Tuning a minibinder against the exodeoxyribonuclease 7 small subunit

The binder covered a long, mostly helical surface of the exodeoxyribonuclease 7 small subunit from Orientia, where hydrophobic side chains lay among charged ones. All structures and binding effects here were computed, and none has been checked by experiment.

Target sequence: MNKEKSIDDMSFEEALNELEQIVKIVDSGQEKLEDIIKAFERGAALKKHCEKKLSEAKFRIEKVVNDNANNVSSTEVKL

Starting 71-residue minibinder: PDMSGLSPREQELVLIEMPRERLDAMVRKMRRAPVLRFGGPGAARFLRVAARVVPDPEIIREGQQLHADMQ

In silico complex, binder last:
């Protein structure tokens, strides 16, 4: 019995790669509608996780920029 | 000096905006391909589920439009 990795534990790249596989499944034309619906539900969860990771990354980038601006203002005479 | 030679806006584009655009494109394809493939009643079933899972006004409107077209 294989252990599925929890979406919450995935990196952004891991989640994006699985989402890409889901898109290929949906686009392939081989699966039944019910299987496509299940894949879409998992894809939606992966999308939410990806969005969370992007939001966290954006917050960290903005925090670093603000800290640098303050430090640069404090030490602007440094060449 | 500056960080890695990229402005804060350029860093955001590379680390946030570009991956976000790729994510959105994949989600659009995942959403739209079943509608195109199954048509009519199958598409309506899919869109009803999709609207519950991803409450997006665009998905809801598309499902309503398809339902109206089947009248």

The binder's first helix ran along this surface, while its second helix and a loop covered the area around target F40. Each candidate was made from the parent sequence, meaning the best design so far. Mutations always refer to the binder.

1. P19A/R20Y/A33K changed first-helix residues that touched target F12, L54 and, faintly, V26 and D27, respectively. The candidate was predicted to bind better and became the parent sequence. A19 met target L54, Y20 lay against E51 and L54 and hydrogen-bonded to the S55 backbone, and K33 bonded to the target D27 backbone. Binder E17 and D24 also gained salt bridges to target K58 and K47. Any of these could have helped.

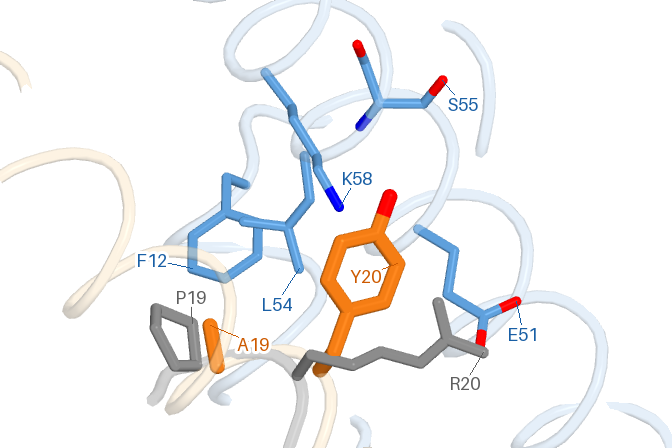
R20Y and P19A near target F12, E51, L54 and S55, with old side chains gray, new ones orange and target residues blue. These views use one predicted model apiece and draw its polar contacts as dashes; the text counts only contacts that most of the models share.

2. R9A/R22L replaced two first-helix arginines, one touching target V64 and the other paired with target E20. Predicted binding was far worse, and no reliable pose emerged. Losing the salt bridge may have contributed, since leucine cannot pair with a carboxylate.

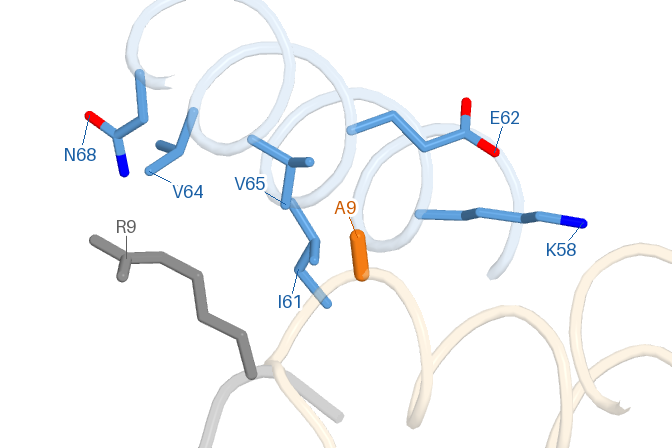
R9A overlaid on the parent's pose, near target I61, V64 and V65.

3. E12M/R45H/F46V altered a first-helix contact with target I61 and second-helix contacts with I37 (from R45) and I36 and F40 (from F46). This candidate was predicted to bind far worse and could not be placed with confidence. Valine may have been too short to cover the phenylalanine's patch, though it was not tested alone.

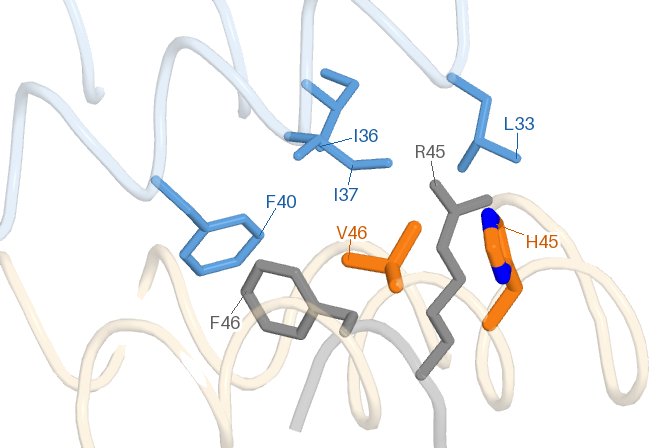
F46V and R45H beside target I36, I37 and F40.

4. D24L/R37L put leucines in the first helix where D24 paired with target K47 and R37 hydrogen-bonded to the target backbone at G29 and E31. Modelled binding was much worse, with the pose uncertain. Leucine can make neither interaction, which probably outweighed any relief of repulsion between binder D24 and target E51.

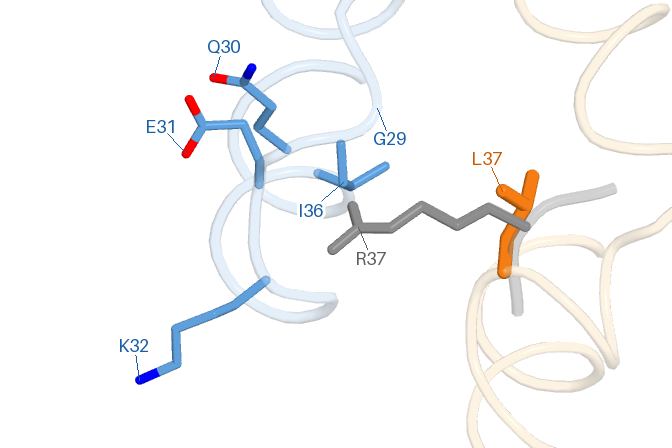
R37L beside target G29, Q30 and E31.

5. D24E/K33Y lengthened the acid paired with target K47 and replaced the lysine bonded to the target D27 backbone. The pair was predicted to bind far worse and gave no dependable complex. Either the acid's altered reach or tyrosine's bulk could have been responsible.

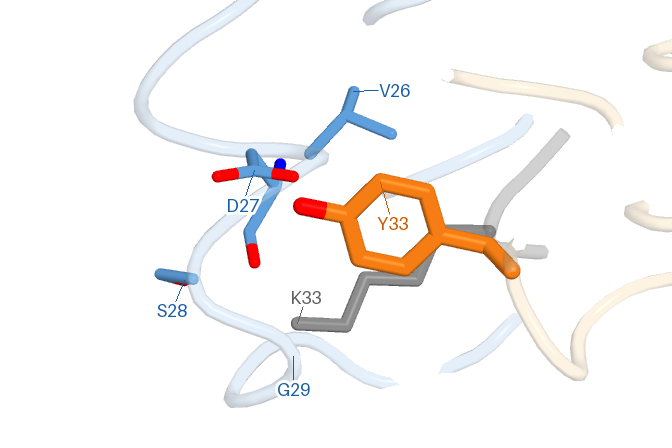
K33Y overlaid on the parent's pose, near target V26 and D27.

6. I16R changed a first-helix isoleucine resting on target L54, A57 and K58. The prediction was far worse binding, without a settled pose. This parent may have depended on the isoleucine's compact hydrophobic packing, which a flexible, charged arginine would not reproduce.

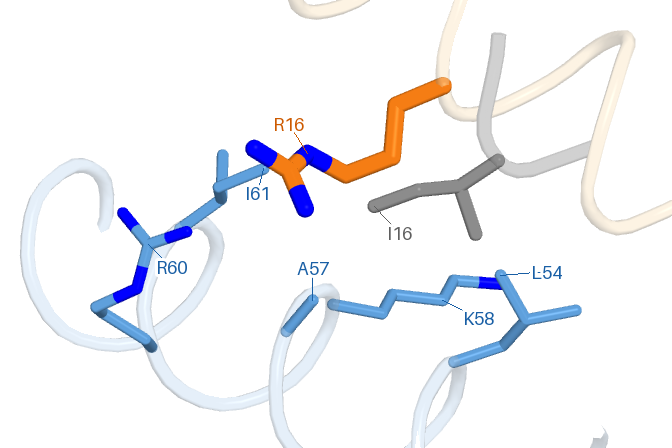
I16R overlaid on the parent's pose, near target L54, A57 and K58.

7. L13V/M26Q shortened a first-helix contact with target I61 and made polar a residue lying against target L16, L19, E20 and V23. The candidate was expected to bind far worse, and its placement was unclear. An amide probably suited that largely nonpolar patch poorly, although the shorter valine might also have mattered.

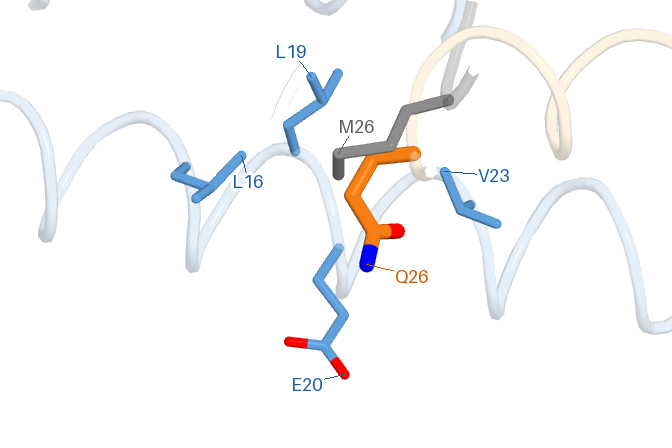
M26Q among target L16, L19, E20 and V23.

8. M26Y/F46I/V54M changed the same methionine, the phenylalanine on target I36 and F40, and a loop valine on target F40 and A44. Computed binding was far worse, with no trustworthy pose. All three replacements offered nonpolar surface, suggesting that shape mattered as well as hydrophobicity.

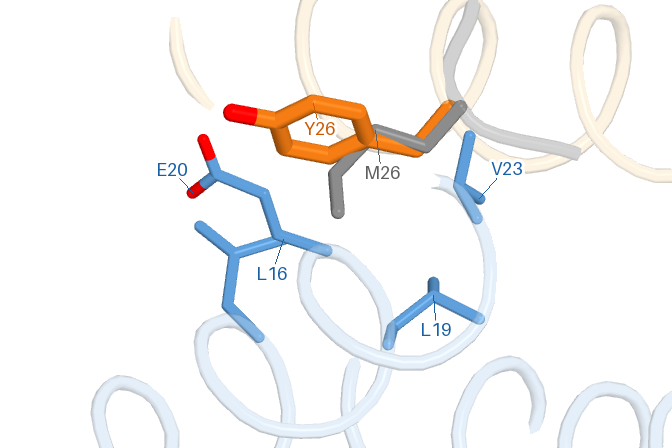
M26Y among target L16, L19, E20 and V23.

9. V27D/K29H replaced a first-helix valine touching target F40 and K47 and a lysine touching target V23 and D27. Predicted to bind better, this became the parent sequence. The binder's new D27 formed a salt bridge with target K47, while H29 kept the lysine's contacts and added a hydrogen bond to the target's D27. Either polar pairing could explain the gain.

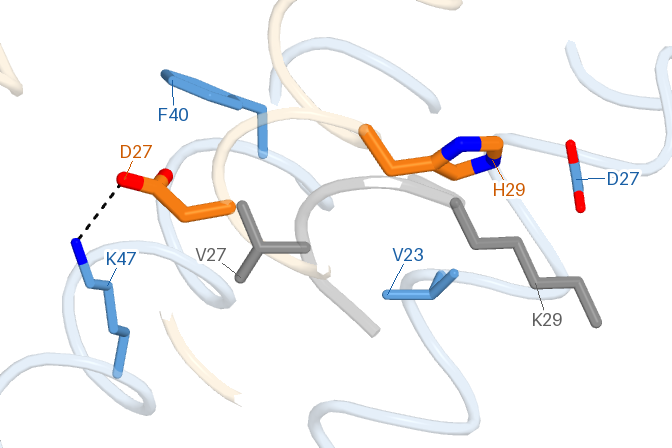
K29H and V27D with target V23, D27, F40 and K47.

10. I16R/K33R/R45E changed the isoleucine on target L54, A57 and K58, the lysine now paired with target D27, and an arginine that paired with target E34 and touched I37. Predicted binding was much worse, and no clear pose was found. Glutamate may have repelled target E34, perhaps adding to lost packing at binder position 16.

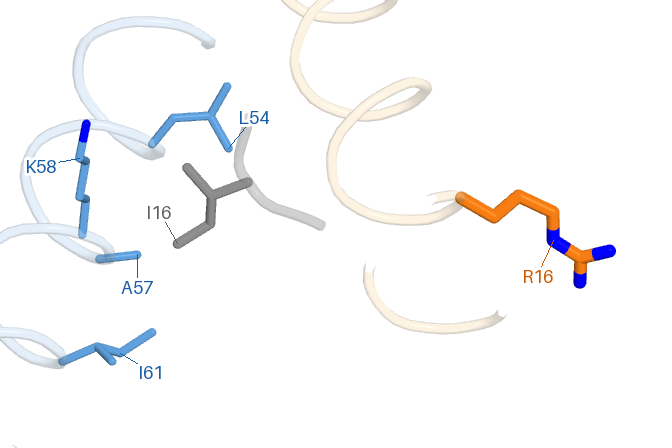
I16R overlaid on the parent's pose, near target L54, K58 and I61.

11. L13D/A19I/K33H altered first-helix residues contacting target I61, L54, and V26 and D27, respectively. The candidate was predicted to bind far worse, leaving its position unresolved. A charge against target I61, crowding near L54 and a lost salt bridge were all plausible causes.

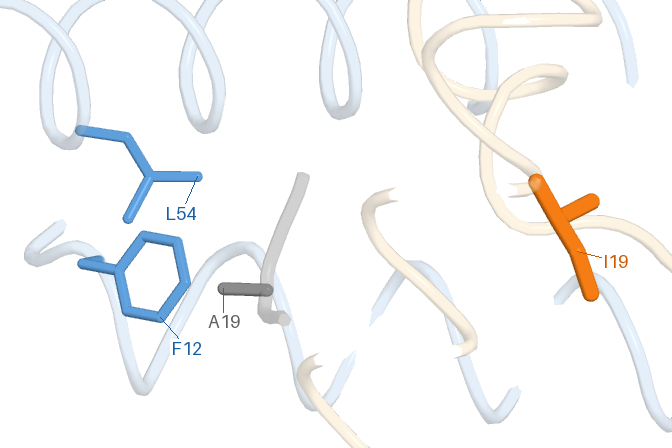
A19I overlaid on the parent's pose, near target F12 and L54.

12. P34I replaced a first-helix proline lying against target V26 and I36. It was predicted to bind far better and was carried forward. Isoleucine kept the same partners, while contacts elsewhere shifted: binder M30 gained target V26 but lost L19 and G43, and binder F46 reached target I37. Isoleucine may have filled the site better and, by restoring the backbone NH that proline lacks, steadied the helix.

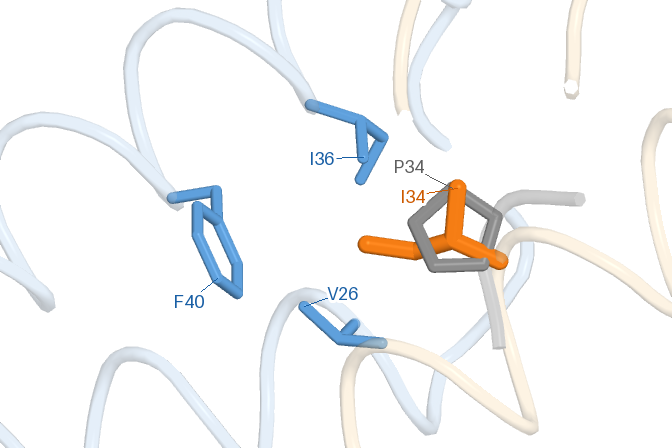
P34I with target V26, I36 and F40.

13. M30Q changed a first-helix methionine nestled against target V23, V26 and F40. Modelled binding was far worse, with no convincing pose. Glutamine is similar in length, so the likely problem was burying a polar amide among hydrophobic side chains.

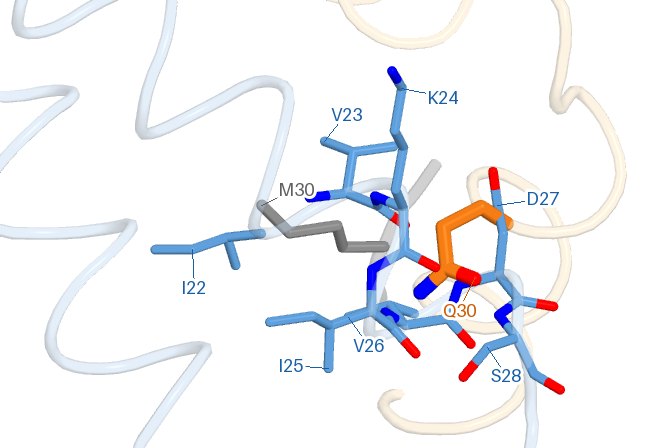
M30Q overlaid on the parent's pose, near target I22, V23 and V26.

14. I16R was applied to the current parent sequence, where the isoleucine still touched target L54, A57 and K58. Predicted binding was about the same, and the mutation was not kept. Arginine retained only target L54, while binder L13 lost target I61 and binder E17 lost its salt bridge to K58. Improvements elsewhere may have made this end of the interface less critical than in candidate 6.

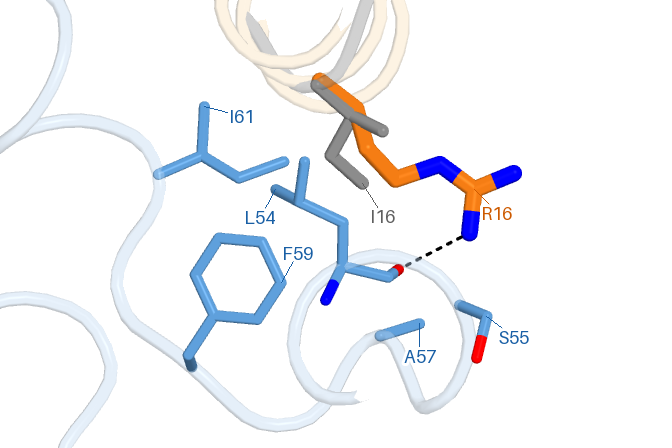
I16R near target L54, A57 and I61, with the parent binder overlaid on the new pose.

15. M30F put an aromatic ring where methionine touched target V23, V26 and F40. It was predicted to bind far worse. The ring kept those partners and added target I22 and I36, but binder R31 lost target F40, and binder R45 and F46 both lost target I37. Its rigid bulk may have gained local packing at its neighbors' expense.

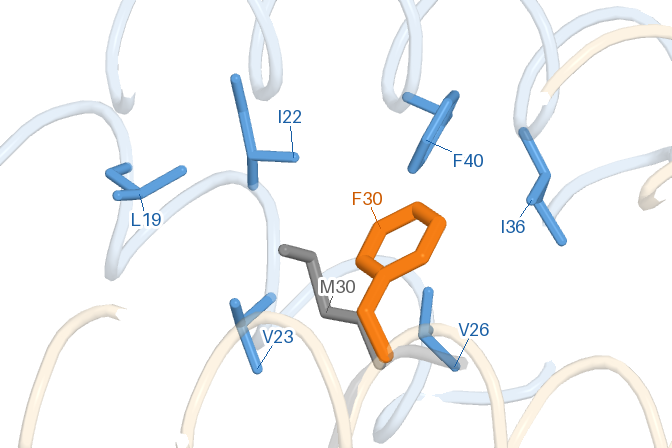
M30F among target I22, V23, V26, I36 and F40.

16. I34M/R45Y changed the isoleucine on target V26 and I36 and the second-helix arginine on target I37. Computed binding was much worse. Both replacements kept those partners, and Y45 added target L33, although binder L23, V49 and V53 lost contact with target K47, E41 and F40, respectively. The contacts did not clearly explain so large a drop.

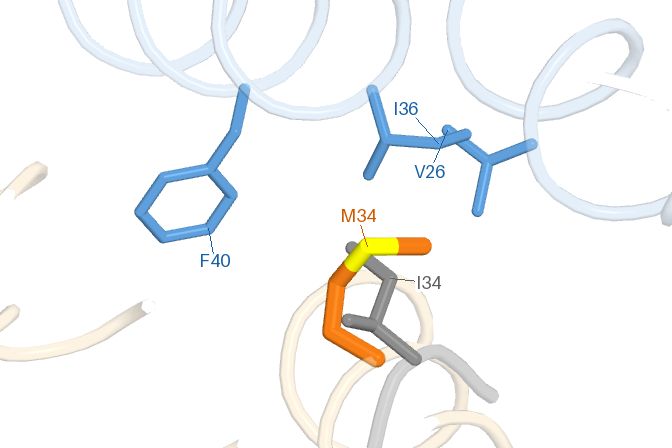
I34M with target V26, I36 and F40.

17. E17Q/Y20V/L23H altered the first-helix acid paired with target K58, the tyrosine on target E51, L54 and S55, and the leucine on target K47 and C50. The candidate was predicted to bind far worse and lacked a reliable pose. It probably gave up charge pairing, hydrogen bonding and packing together, so no single mutation could be blamed.

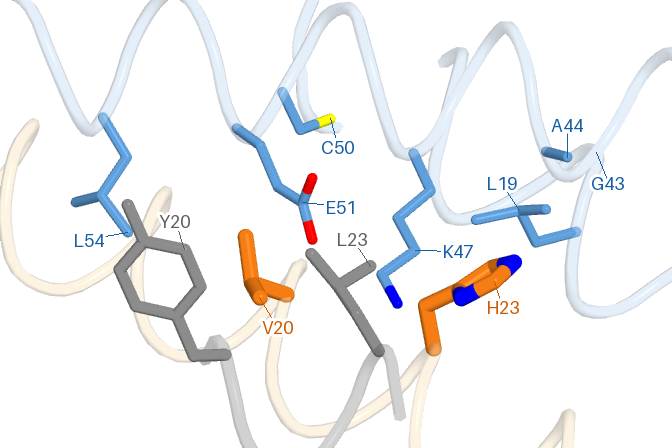
L23H and Y20V near target K47, C50, E51 and L54.

The best design overall was candidate 12, carrying P19A/R20Y/V27D/K29H/A33K/P34I. It was predicted to bind far better than the starting design, with a confidently modelled interface.

Its sequence: PDMSGLSPREQELVLIEMAYERLDAMDRHMRRKIVLRFGGPGAARFLRVAARVVPDPEIIREGQQLHADMQ

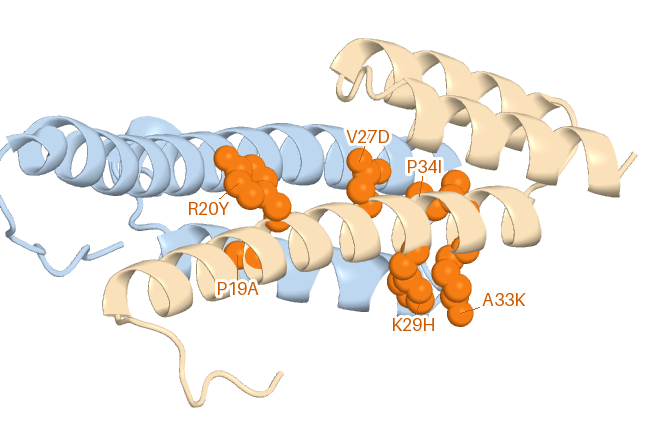
The final complex, with the target pale blue, the binder pale orange and side chains differing from the start as orange spheres.

For this target, the predictions favored a closely fitted hydrophobic center: methionine at binder position 30 against target V23, V26 and F40, and isoleucine at 34 against V26 and I36. Single mutations supported both choices. Binder M26, F46 and V54 extended this patch, while I16, A19 and Y20 covered target L54, although position 16 tolerated arginine in the best design.

Around that center, the favored design matched the target's polar groups. Binder D24 and D27 paired with target K47, E17 with K58, R22 with E20 and R52 with E41. Binder H29 hydrogen-bonded to target D27, and R37 to the target's loop backbone. These roles rested on modelled contacts and combined mutations, so they were less certain. The predictions argued against proline at 34, an amide or aromatic ring at 30, and combinations that stripped away salt bridges or shortened the hydrophobic side chains facing the target.